Edits to a nanobody against a Saprospira Holliday junction resolvase

The target is the Holliday junction resolvase from Saprospira, or possibly one domain of it: MRKILIAVIGKPASVQSNGKRRERWKGEIRKEAKKILAKRKDLPSEKEMELSISYYYHRETDLDTDNIIKPIQDALNGAVYLDDKQVKKVSAHGRNIYDIQDIRGAKAYLIRCFQEAFRQEKDFISITIEAYELQTRLS

The starting nanobody, numbered sequentially like the target, is: EVQLVESGGGLVQTGDSLRLSCAASGSIESDDVMAWFRQAPGKQRELVARVVGGGDTAYADFAKVRFTISRDTAKQTVYLQMSSLRPEDTAVYYCAVFSDSGLYWGQGTQVTVSS

Predicted structure:
Amino acid sequence: MRKILIAVIGKPASVQSNGKRRERWKGEIRKEAKKILAKRKDLPSEKEMELSISYYYHRETDLDTDNIIKPIQDALNGAVYLDDKQVKKVSAHGRNIYDIQDIRGAKAYLIRCFQEAFRQEKDFISITIEAYELQTRLS
Amino acid sequence: EVQLVESGGGLVQTGDSLRLSCAASGSIESDDVMAWFRQAPGKQRELVARVVGGGDTAYADFAKVRFTISRDTAKQTVYLQMSSLRPEDTAVYYCAVFSDSGLYWGQGTQVTVSS
Repeated sequence: MRKILIAVIGKPASVQSNGKRRERWKGEIRKEAKKILAKRKDLPSEKEMELSISYYYHRETDLDTDNIIKPIQDALNGAVYLDDKQVKKVSAHGRNIYDIQDIRGAKAYLIRCFQEAFRQEKDFISITIEAYELQTRLS
Repeated sequence: EVQLVESGGGLVQTGDSLRLSCAASGSIESDDVMAWFRQAPGKQRELVARVVGGGDTAYADFAKVRFTISRDTAKQTVYLQMSSLRPEDTAVYYCAVFSDSGLYWGQGTQVTVSS
């Protein structure tokens, strides 16, 4: 399965955001997911998945990185995968946008999102989804 | 909010054809994705076919030759034309819509194919 990359400009909702805020945020992610679905005949997939979330903030925030996972994971259901149980690994980390010093080797799409967010002084999120590789080593 | 109503299921014989319909109420955007899924007893729900806003389609391997998905945007309706039906096609068939506001499911319509 080819890796999927989604980028969304804006501050993510958390599980503690009010319902209206969460649904608007999920809608932004679903909008991008529909674009991916339009280009990928192999989606939605029945494969086990790994989900990696990078939150790029421009100002210090009180958002905990674990609280942004669930709204994003929910918004991808039905487009990328059919059941949250397919997601076997989830990671999230926060990164200060002003700490980014090297963009060489990044996908052009991600670079455009970064530059737009940097110019607008806005946060953004990158979401990577890929096939989960079976782990046979106890660790 | 989107509500989906399937119709056209029933009891048919091996080799028969059947056309399922799913009408959506509420607002469907032109770029929303409409799909058919099925679930046989004791099995996981599986994609049968889907159609994206631009009209491009994708099918599961078992459906590629025998089934055709189509969409009437003006009626907000998706169809599944099934031909050369086999007993292994017996399942509840679900309509689905993926939109900015969420993933919506119909109630399902039973298709039973006798030998």

The structures and binding outcomes described here are all computed predictions, not measurements.

1. The edit R50S replaces a binder arginine in CDR2 that hydrogen-bonds to the backbone of target L37 and R40. Once this variant is adopted, the binder is predicted to bind far more loosely. No reliable pose emerges, plausibly because serine is too short to reach that backbone. The starting design remains the running best.

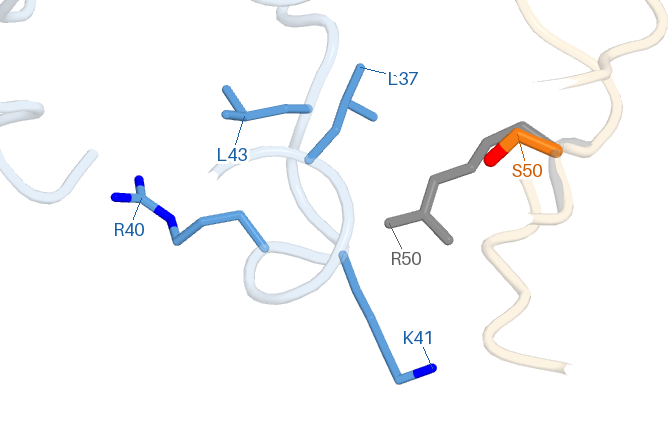
R50S, laid onto the earlier pose, beside target L37, R40, K41 and L43, with the old side chain gray, the new one orange and target residues blue. Each close-up shows one of several predicted models, with close polar atoms joined by dashes; the description keeps to bonds found in a majority of the models.

2. D32Q changes a CDR1 aspartate that forms a salt bridge with K34, on a target helix. As a result, predicted affinity decreases sharply, and the edit is dropped. The complex cannot be modelled with confidence, so it is unclear whether the lost charge or the longer side chain is responsible.

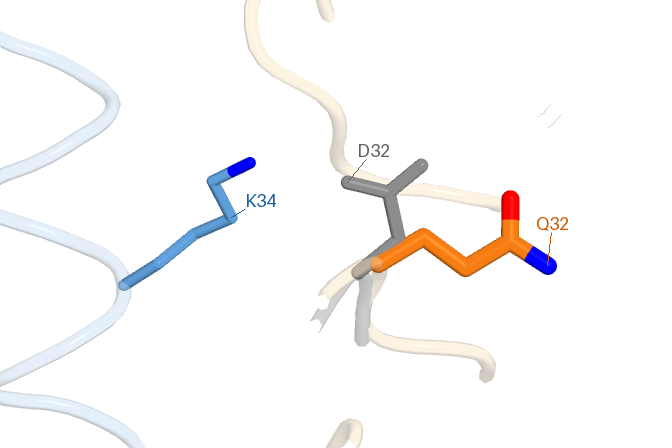
D32Q shown with target K34.

3. The neighbouring binder residue, D31, also pairs with target K34. If the binder takes on D31Y, its engagement will likely be severely impaired. The variant has no dependable pose and is discarded. A bulky neutral ring is presumably a poor substitute for a small acid beside a lysine.

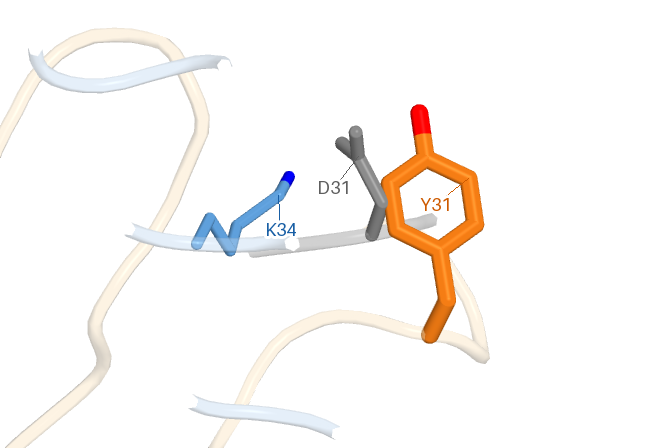
D31Y shown with target K34.

4. F98M alters a CDR3 phenylalanine that lies against target helix residues R30, A33 and K34 and loop residues G78 and A79. With this variant, the binder is expected to hold the target much more loosely, and F98 stays. Its placement becomes uncertain, suggesting that a flexible hydrophobic chain cannot stand in for the flat ring.

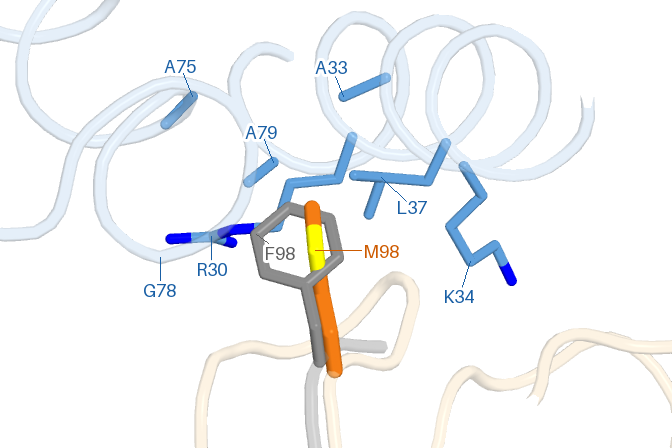
F98M among target R30, A33, K34, L37, A75, G78 and A79.

5. F98W puts a larger aromatic residue into the same site between the target's helix and loop. Computed affinity decreases steeply as a result, and the edit is not kept. No credible pose is found; the fused rings of tryptophan may be too broad for this space.

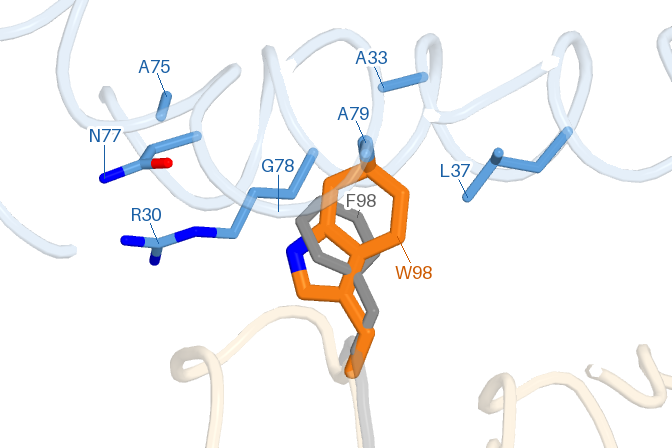
F98W among target R30, A33, L37, A75, N77, G78 and A79.

6. Binder S99, in CDR3, only grazes target R30. If the binder takes on S99N, its engagement will likely be impaired. The asparagine brushes R30 and K34, and binder R50 gains a hydrogen bond to the backbone of target L43. These contacts do not explain the decline, and serine is retained.

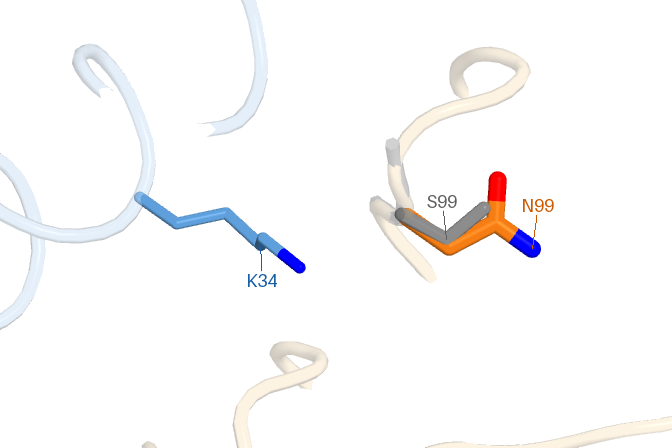
S99N shown with target K34.

7. D56R reverses the charge of a CDR2 residue in marginal contact with target A38. Once it is adopted, the binder is predicted to bind about as before. The arginine skims target A38, K39 and K41. Binder R50 gains a hydrogen bond to the backbone of target L43, while binder T57 loses its backbone hydrogen bond to K41. These changes may offset each other, or the position may be too peripheral to matter. The running best is unchanged.

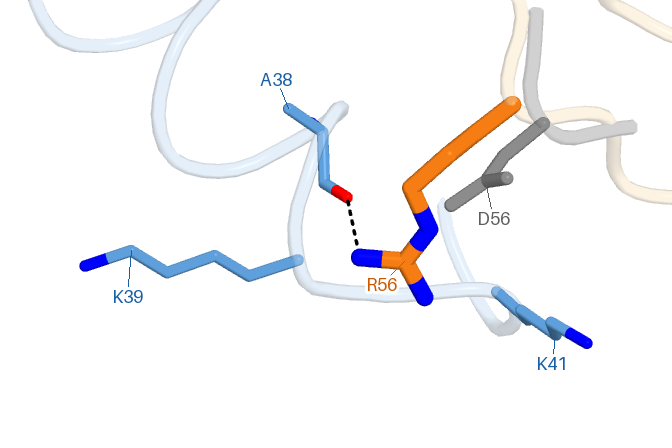
D56R beside target A38, K39 and K41.

8. D32S replaces the binder aspartate paired with target K34 by a small polar residue. Predicted affinity holds. Serine scarcely reaches K34, but binder E29 now forms a salt bridge with that lysine and may compensate. The charge at position 32 thus appears dispensable, which points to size or shape as the difficulty with glutamine. The edit offers no gain and is not carried forward.

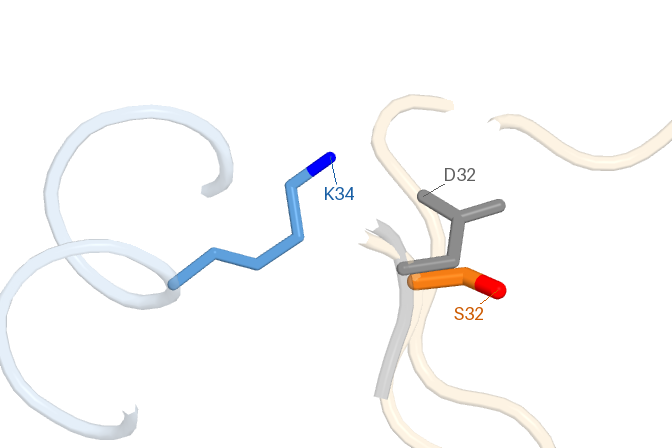
D32S shown with target K34.

9. F98Q substitutes a polar amide for the binder ring that rests on target R30, A33, K34, G78 and A79. If the binder takes it on, engagement will likely be greatly impaired. The pose is left unresolved and the edit is dropped. Glutamine probably covers this surface of small residues and aliphatic stems poorly.

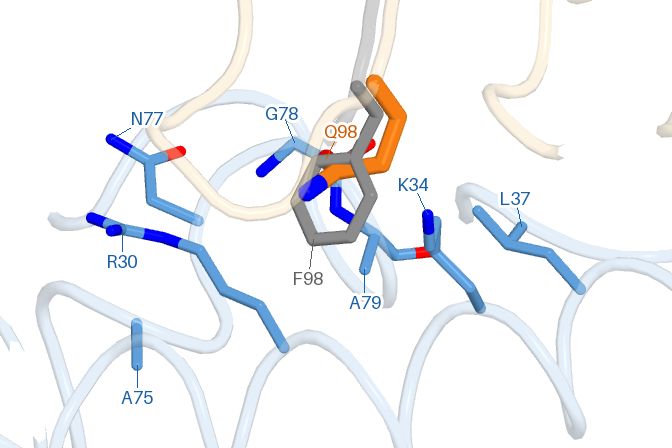
F98Q among target R30, K34, L37, A75, N77, G78 and A79.

10. V33L enlarges a CDR1 valine that sits against L37 on the target helix. With this variant, the binder is modelled as binding far more loosely, so valine stays. Leucine still lies against L37, and the contacts alone do not account for the loss. Its extra length or different branching may disturb a close fit.

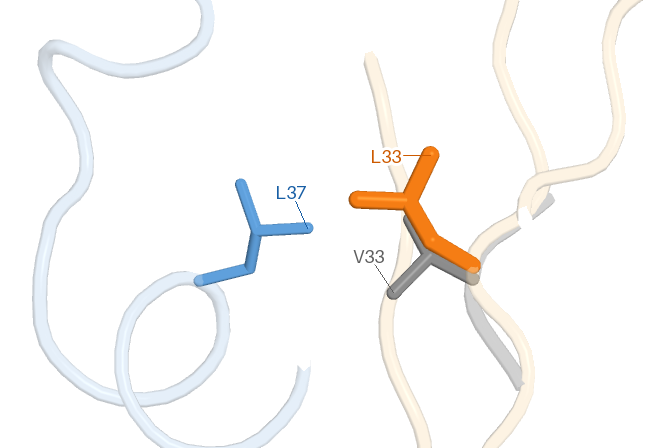
V33L shown with target L37.

11. D32P exchanges the binder aspartate that pairs with target K34 for proline. As a result, expected affinity decreases. Proline hardly meets K34, although that lysine gains a salt bridge with binder E29, a backbone hydrogen bond with D31 and packing against V33. Since serine is tolerated with the same E29 bridge, the cost may lie in proline's constraint on the CDR1 backbone. The edit is set aside.

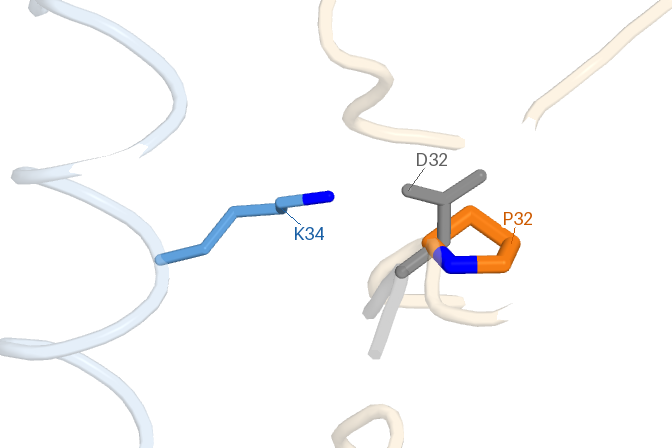
D32P shown with target K34.

12. F98S removes the binder ring spanning target R30, A33, K34, G78 and A79, leaving a short hydroxyl side chain. Engagement will likely be heavily impaired. The variant cannot be placed reliably, presumably because serine leaves the site largely empty. The starting design is still the running best.

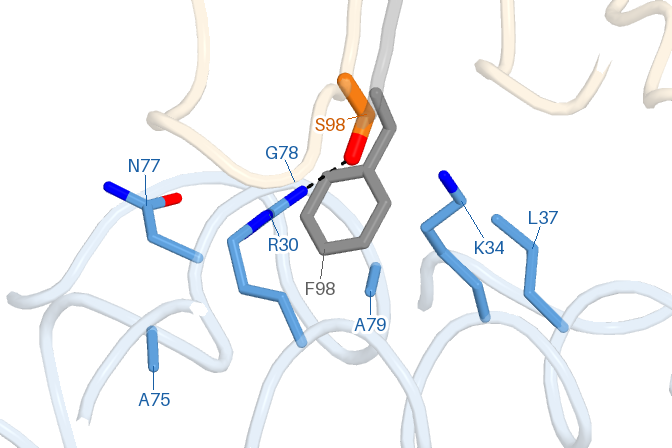
F98S among target R30, K34, L37, A75, N77, G78 and A79.

13. L103F alters a CDR3 leucine that rests on G78 in the target loop. Once this variant is adopted, the binder is predicted to bind more tightly. Phenylalanine keeps the G78 contact and extends to target L82. Glycine leaves its backbone exposed to a flat ring, and the added hydrophobic contact plausibly helps. This variant becomes the running best.

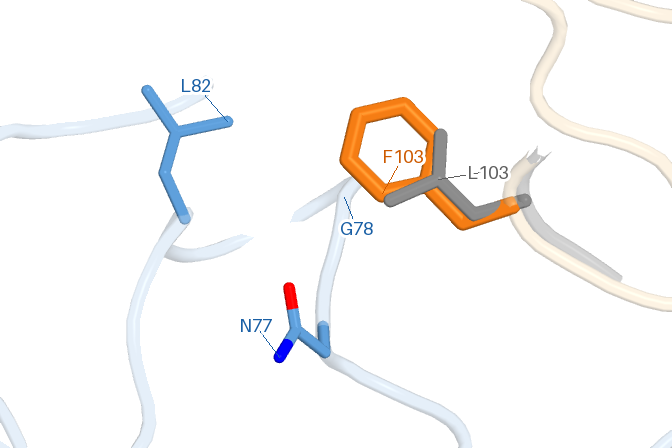
L103F beside target N77, G78 and L82.

14. F98Y, made alongside F103, adds a hydroxyl to the binder ring lying on target R30, A33, K34, G78 and A79. As a result, computed affinity increases. Tyrosine preserves that packing and hydrogen-bonds to the backbone of target A75. Elsewhere, binder F37 gains contact with target P44, and binder R50 with target L37. Alone among the replacements tried here, tyrosine retains the shape of the phenyl ring, which probably positions its hydroxyl for the new bond. The running best now carries Y98 and F103.

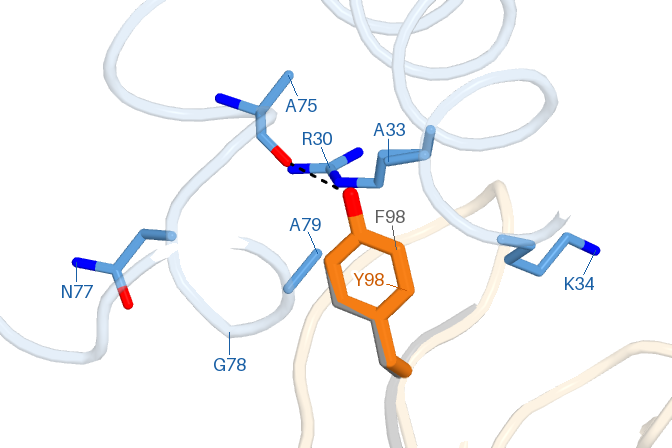
F98Y among target R30, A33, K34, A75, N77, G78 and A79.

15. F103L restores leucine in place of the binder ring that contacts target G78 and L82. If the binder takes on this edit, its engagement will likely be preserved. Leucine keeps the G78 contact and loses L82, so the ring seems to matter less once Y98 is present. With no improvement from reverting, the running best keeps F103.

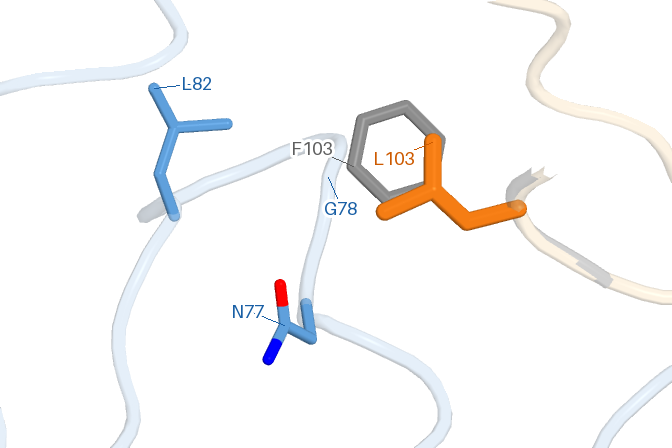
F103L beside target N77, G78 and L82.

16. In the running best, binder S99 lightly touches target R30 and K34, and S99D places an acid there. With this variant, the binder is expected to bind more loosely. Aspartate forms no salt bridge with either basic residue and remains at their fringe, while binder S101 gains a backbone hydrogen bond to R30. The contacts offer no clear cause, though the similar result with asparagine suggests that CDR3 prefers a smaller residue here. The edit is not kept.

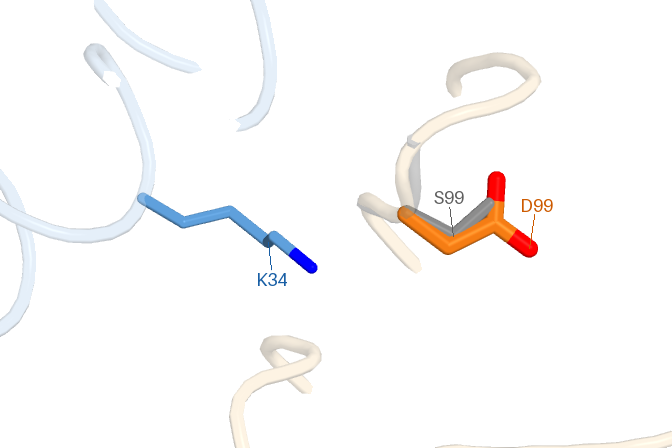
S99D shown with target K34.

17. S99Y places a large ring at the same binder position, at the margin of target R30 and K34. As a result, predicted affinity decreases greatly. Tyrosine still makes only glancing contact with them, and the binder's pose shifts. Bulk here may displace CDR3, consistent with the milder losses from asparagine and aspartate. Serine stays.

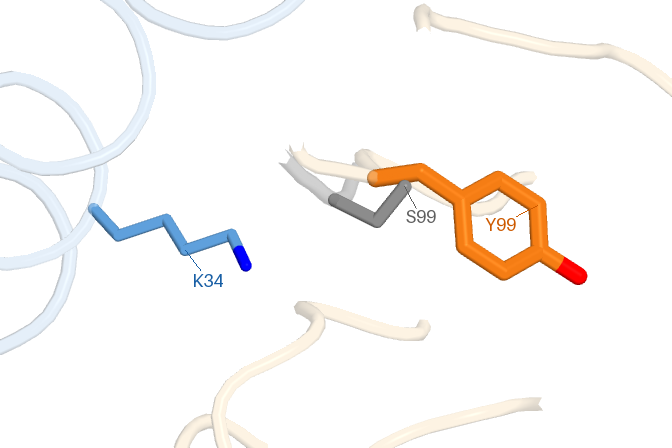
S99Y shown with target K34.

The best design overall combines F98Y and L103F. Its interface is modelled with confidence, and it is predicted to bind far better than the starting design.

Its sequence is: EVQLVESGGGLVQTGDSLRLSCAASGSIESDDVMAWFRQAPGKQRELVARVVGGGDTAYADFAKVRFTISRDTAKQTVYLQMSSLRPEDTAVYYCAVYSDSGFYWGQGTQVTVSS

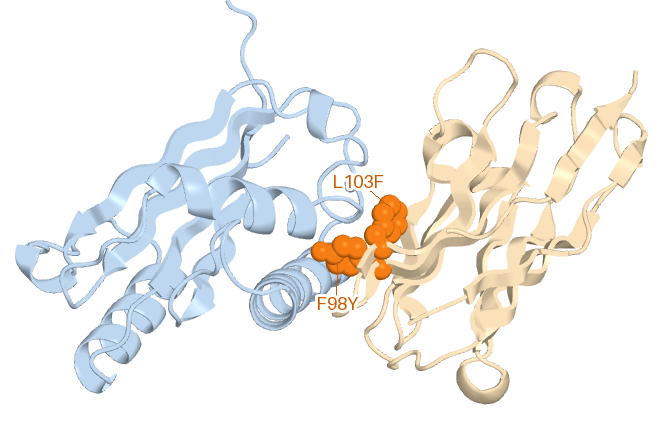
The whole final complex, with the target pale blue, the binder pale orange and the side chains that differ from the start as orange spheres.

The predictions favor a single aromatic ring at binder position 98, between the target's R30–K34 helical face and its G78–A79 loop. Tyrosine does best, probably because it also reaches the backbone of A75; methionine, tryptophan, glutamine and serine all fare very poorly. Position 103 suits a hydrophobic residue over target G78, with phenylalanine holding an advantage over leucine only before Y98 is introduced.

Around target K34, the models favor acidic partners, supplied by binder D31, D32 and D100, although D100 is untested. D31 does not tolerate tyrosine. Position 32 accepts serine, apparently with help from E29, but not glutamine or proline. Near target L37, the predictions favor a compact valine at binder position 33 and the long, hydrogen-bonding R50, which reaches the backbone of L37, R40 and L43. Position 56 tolerates either aspartate or arginine. The changes to avoid are shortening R50, lengthening V33, altering the ring shape at 98 and enlarging S99, even with a charge that seems to complement the target.